# Minibinder substitutions against a DUF2334 domain-containing protein

The target is a DUF2334 domain-containing protein from a Thorarchaeota archaeon.

Target sequence: MSKGIQPVDDGIALLSVHDVCYAYEDDLIALYDDIAELGIKNYTLLVTPFYGMRLAKRIDKAEMFVKFLNSLGLELALHGYYHQSKSGDMDEFRGLAADRVRSRIVSGVSLLQKTFGKRPLGFVPPSWSGPKKMVDICRGAGLRYCVLGDKVYDLQTSSVFGTTASLISDPTHGLEIGEAMIEMEIGGPLQVAFHPRDHTRTQSLELLADLKDRLGYRFMSYSDFISSKG

Starting binder: MAVDYRQGDDRYYIEVEADGRLIIRLRINGNPITAELDRNGDNTLVITVDRDLSEDDVEELVNRVLARVRMAIHLFGLPPIRPTTRVVRR

The predicted pose of the binder on its target:
């Protein structure tokens, strides 16, 4: 009966780097370097293989960047296919029929397997949202987990794990400590979403350092988080 | 240790020489660019160009060269370094 509020010093940070794609390779390399310098070694890369529908920037065209990403020992997850609808809406799956959702997920898994030599472990959709059937579609595609909003779905056990807050960087301003403090006081696991240009945002990097060194948060990938519950 | 690859219309050559220098040669839109870092020296990455660049073009070039330095450091297993940059005209 004691699952309501957890001490801040027992916190779990589910760091993920969103929009991992060829178009942002320079920013992503710099961001990795900064996160590694903070001593944070366990988090998830969310790969969008065909970002912006730009064929010249499809992930398989970036052979050296792929070699770099594979050398990092970090978890890979699929982050949509294009990161947009056909009309350009960044909520890629909003209003998309189930067969089109399945087609994009299956194609994304296949392209990542071909490109990286391994399947992504899970799926986190753009805008953290998708249709009701996305969980079943991801299970049918053989993925370990699917993240929708504040829920992490374990697709092998059908367990669902809640998170308390989502600290999502603003591409323009990054993350602010005041906003983070409110979410941290609620307790429970934090989802911390970084974007490629956050290496240029001092306050975002300072928040990570504070979470790790001052507040004692443990950083985990999504799959490690699920495993910690079993 | 060296890598040589193409990316779109650009070409990248990255080498660590026996004396510890990191050499990067780029060809971007047909323009040759050379960068050199002596990891055992003053930690200045000297980027040499053949033409005058706008301030925005310099910033973009520096970021691209730095990304290649960072990637090389990781892939070649070198100690981390954060160089100062200087752009010079040949």

All structures and binding outcomes here are computed predictions, and none has been tested experimentally.

## Step 1: M to R at position 71

Computed binding goes down sharply, and the parent sequence stays. M71, on the binder's first helix, rests against target I29, M64 and F68. The arginine variant has no reliable placement, probably because this hydrophobic patch accommodates a charge poorly.

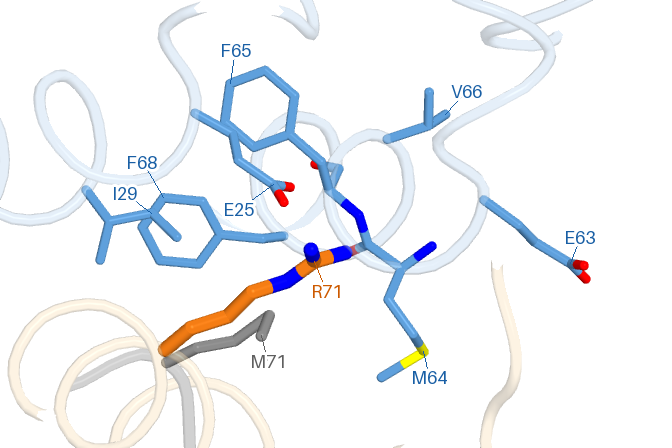
M to R at position 71, overlaid on the parent's pose near target I29, M64 and F68, with the old side chain gray, the new one orange and target residues blue. Dashes in these pictures mark polar contacts in a single prediction; the description keeps to bonds found in a majority of the models.

## Step 2: L to F at position 75

The variant ranks better and becomes the parent sequence. Leucine only grazes target M64, K67, F68 and S71, whereas phenylalanine settles against M64, K67 and F68. The larger ring likely fills space that leucine leaves open. Binder Q7 also gains a hydrogen bond to the target's M64 backbone, while binder H74 leaves target Y32.

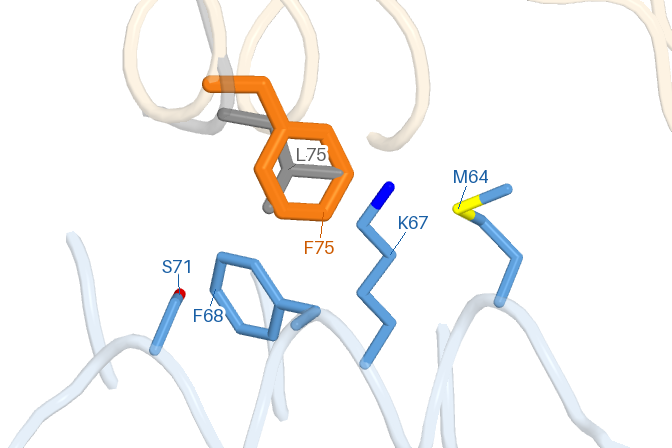
L to F at position 75, with target M64, K67, F68 and S71.

## Step 3: R to W at position 68, R to I at position 70

The pair is predicted to be harmful and is dropped. Binder R68 forms salt bridges with target E25 and D26, while tryptophan instead touches target M64. Isoleucine keeps R70's contact with target I29 and D33 but cannot form its salt bridge to D33. Binder Q7 also loses its bond to E25. Lost charge pairing is a plausible cause, though the two effects cannot be separated.

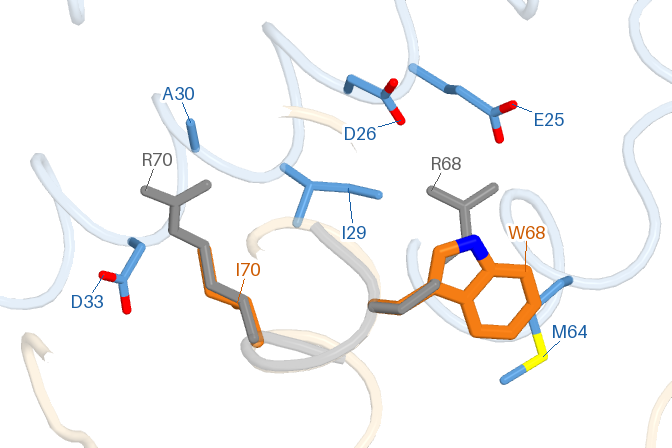
R to W at position 68 and R to I at position 70, with target E25, D26, I29, D33 and M64.

## Step 4: V to A at position 16

This substitution ranks lower and is set aside. Neither side chain, on the binder's second strand, makes lasting target contact. Yet binder A67 and R70 lose target I29, and binder H74 loses target L72. Valine may help support the binding helix from within the fold.

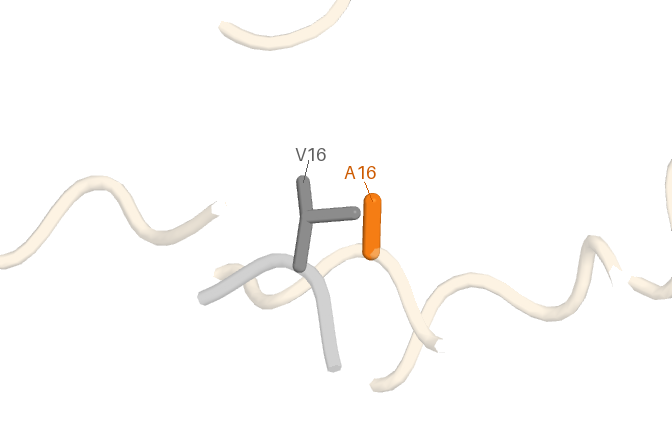
V to A at position 16, with no target residue close enough to draw.

## Step 5: Y to F at position 5

The change is expected to reduce affinity greatly, so tyrosine stays. On the binder's first strand, Y5 lies against target M64. Phenylalanine keeps that contact and adds target E63 and K67, so the contacts do not explain the loss.

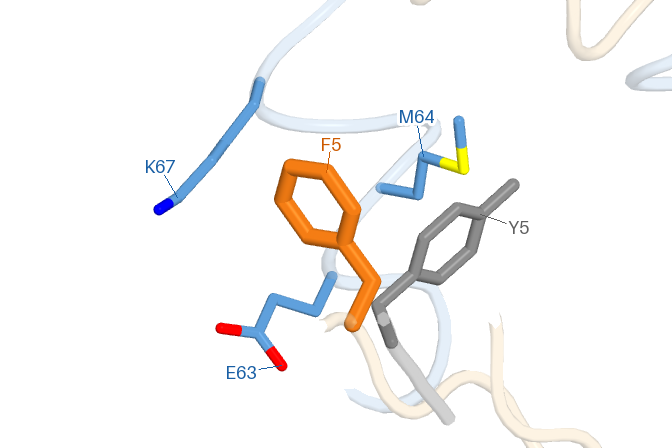
Y to F at position 5, with target E63, M64 and K67.

## Step 6: Q to D at position 7, M to Q at position 71

This variant ranks far worse and is discarded. In the parent sequence, Q7 touches target Y22 and A62 and hydrogen-bonds to E25 and the backbone of M64 and F65. The variant cannot be placed with confidence. A short acid near target E25 and a polar amide in the hydrophobic patch could each be responsible.

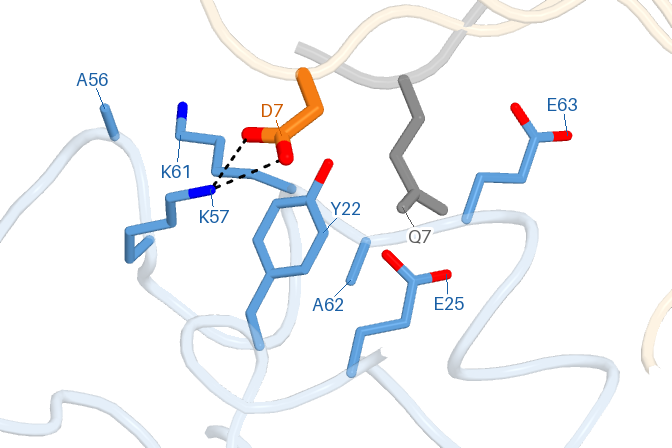
Q to D at position 7, with target Y22, E25 and A62.

## Step 7: Q to E at position 7

Computed binding goes down, and glutamine is retained. Glutamate bonds to the backbone of target E63 and M64 but loses Y22, E25, A62 and F65. Binder R64 and R68 also lose their salt bridges to target D26. Glutamate has glutamine's length but cannot donate a side-chain hydrogen bond, and its charge probably repels E25.

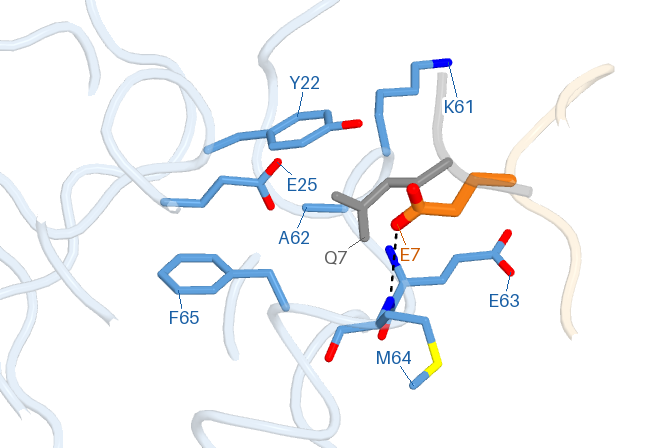
Q to E at position 7, with target Y22, E25, E63, M64 and F65.

## Step 8: R to K at positions 68 and 70

Together these are predicted to be very harmful, and both arginines stay. The lysines preserve the salt bridges to target E25, D26 and D33, but position 70 loses contact with target I29 and A30. Charge alone seems insufficient. Arginine's reach and broad, flat tip may matter at either position or both.

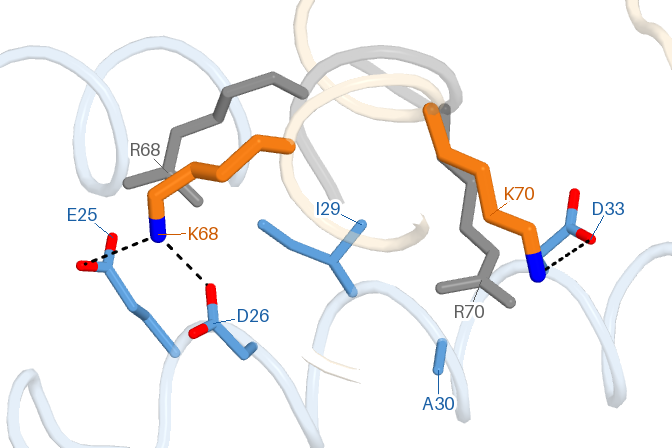
R to K at positions 68 and 70, with target E25, D26, I29, A30 and D33.

## Step 9: V to P at position 3

The variant ranks much lower and is not kept. V3 only brushes target M64, yet with proline the binding arrangement becomes uncertain. Proline lacks a backbone NH and may distort the strand that carries binder Y5 and Q7.

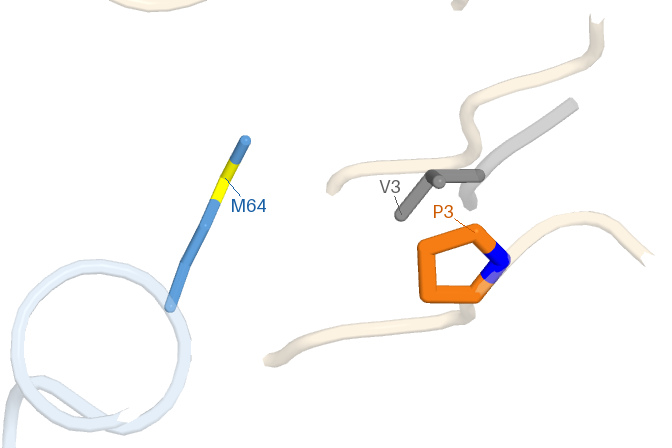
V to P at position 3, with target M64.

## Step 10: D to E at position 57, H to Q at position 74

The pair is expected to enhance affinity, and both enter the parent sequence. Position 57 has no persistent target contact before or after. Q74 keeps histidine's contacts with target F68 and L72 and its hydrogen bond to S71, then fits closer to S71 and bonds to its backbone too. Binder N63 gains contact with target D26. The flexible amide offers a plausible explanation, but neither substitution is tested alone.

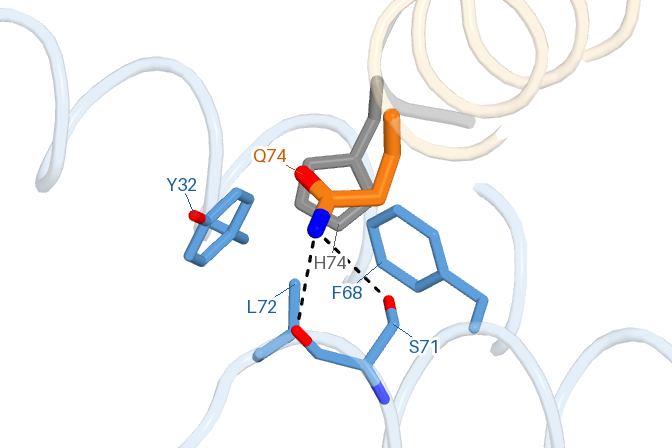
H to Q at position 74, with target Y32, F68, S71 and L72.

## Step 11: Q to A at position 7

Computed binding goes down steeply, leaving the parent sequence unchanged. Q7 here bonds to target E25 and the backbone from E63 to F65. Alanine has no side-chain group to do this, and the variant finds no dependable position. With the acidic replacements, this suggests that the site needs a long, neutral amide.

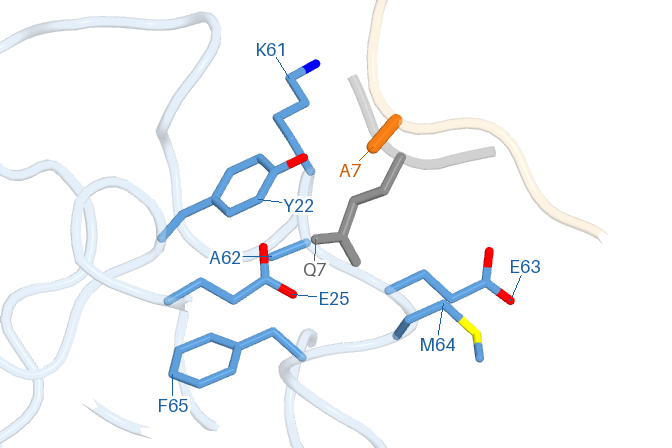
Q to A at position 7, with target Y22, E25, E63, M64 and F65.

## Step 12: M to F at position 71

The substitution ranks far worse and is dropped. M71 sits against target I29 and F68, while the phenylalanine variant yields no trustworthy complex. Being hydrophobic appears not to be enough, and a rigid ring may fit poorly where methionine can bend.

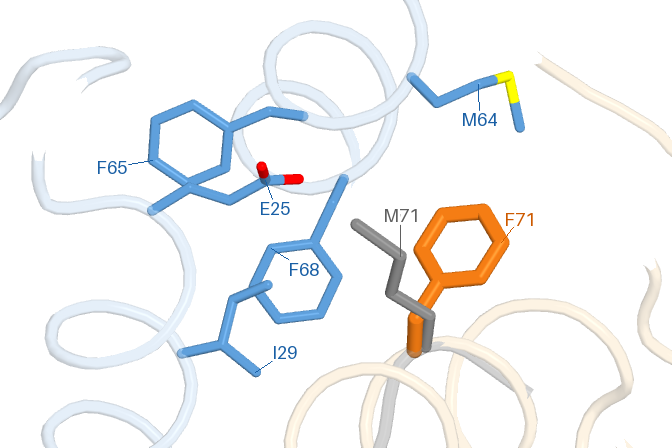
M to F at position 71, overlaid on the parent's pose near target I29, M64 and F68.

## Step 13: F to Y at position 75

This is predicted to be strongly harmful, so phenylalanine remains. F75 nestles against target M64, K67 and F68, but the tyrosine variant cannot be docked reliably. The added hydroxyl may crowd the site or be buried without a partner.

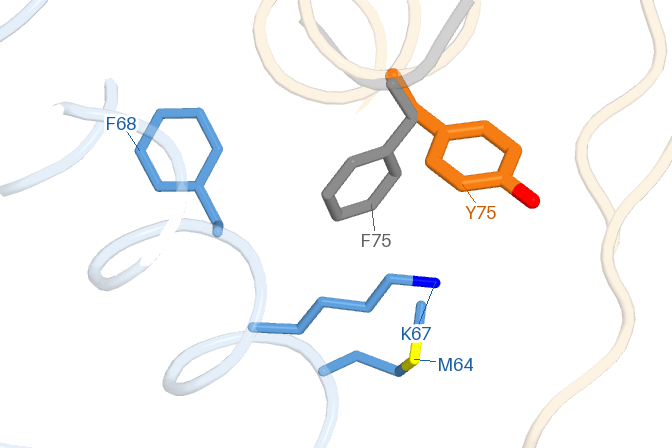
F to Y at position 75, overlaid on the parent's pose near target M64, K67 and F68.

## Step 14: N to R at position 63, M to W at position 71

The pair ranks much lower and is discarded. In the parent sequence, N63 touches target D26 and hydrogen-bonds to D27, while M71 meets target I29 and F68. The variant's placement is uncertain. A poor fit for tryptophan would agree with the phenylalanine result, but arginine may contribute.

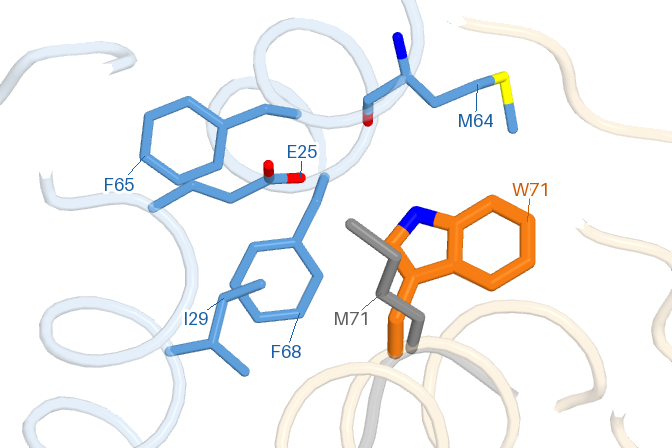
M to W at position 71, overlaid on the parent's pose near target I29, M64 and F68.

## Step 15: I to Y at position 28

Computed binding goes up, and tyrosine joins the parent sequence. Neither residue, on the binder's third strand, keeps contact with the target. Elsewhere, the backbone of binder Q7 gains a hydrogen bond to target Y22, and binder R82 comes to rest against target E37. The benefit is presumably indirect, perhaps through a small adjustment of the fold.

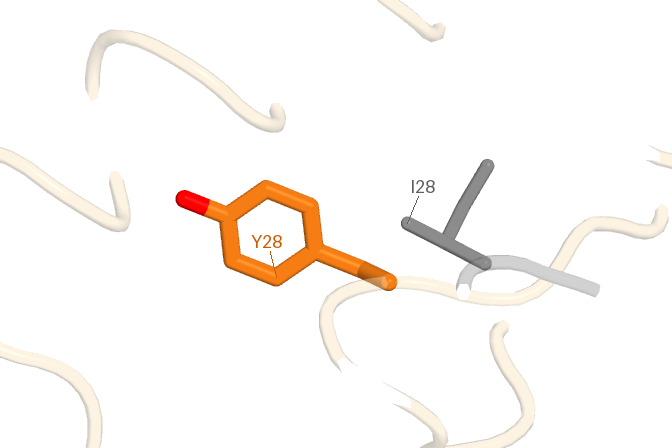
I to Y at position 28, with no target residue close enough to draw.

## Step 16: M to F at position 71

On the updated parent sequence, this is expected to reduce affinity greatly, and methionine stays. Phenylalanine keeps target F68 but trades I29 for M64. Binder F75 loses target K67 and F68, and binder N63 loses target D26. The ring seems to displace its neighbour's useful contacts.

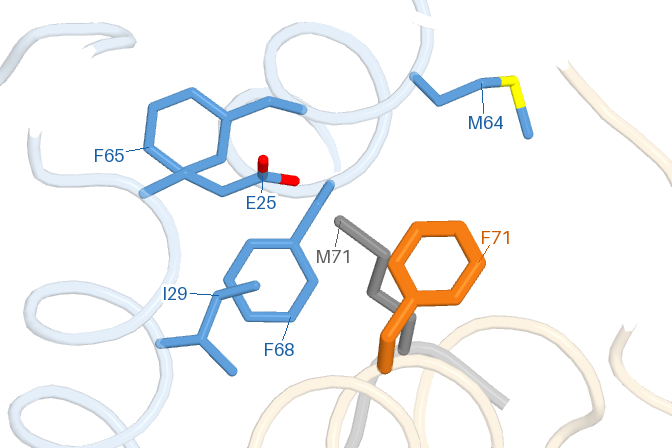
M to F at position 71, with target I29, M64 and F68.

## What this target wants from a binder

The best design comes from step 15. It ranks far better than the start and has a confidently predicted interface. It carries I to Y at position 28, D to E at position 57, H to Q at position 74 and L to F at position 75.

Final binder: MAVDYRQGDDRYYIEVEADGRLIIRLRYNGNPITAELDRNGDNTLVITVDRDLSEDEVEELVNRVLARVRMAIQFFGLPPIRPTTRVVRR

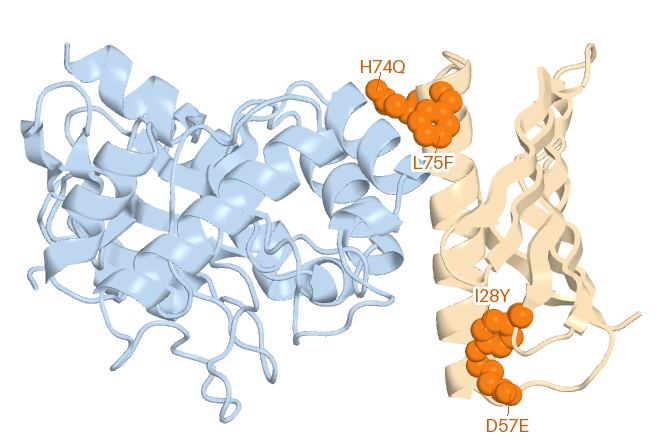
The final complex, with the target pale blue, the binder pale orange and the substituted side chains as orange spheres.

The predictions favor flexible, nonpolar M71 and aromatic F75 on the binder, covering the target patch of I29, M64, K67 and F68. Beside them, they favor glutamine at position 7 for target E25 and the backbone around M64, and tyrosine at position 5. Binder Q74 bonds to target S71, though its benefit is seen only together with E57.

The target's acidic surface is best met by arginines, with binder R68 facing E25 and D26, and R70 facing D33. Binder R64 and R82 add salt bridges, and E59 pairs with target R197, but these positions are not varied.

The predictions disfavor a charge or ring at position 71, an acid or alanine at 7, a hydroxyl added at 75 or removed at 5, and replacing both R68 and R70, even with lysine. Away from the main contacts, they favor keeping V3 and V16 and placing tyrosine at 28.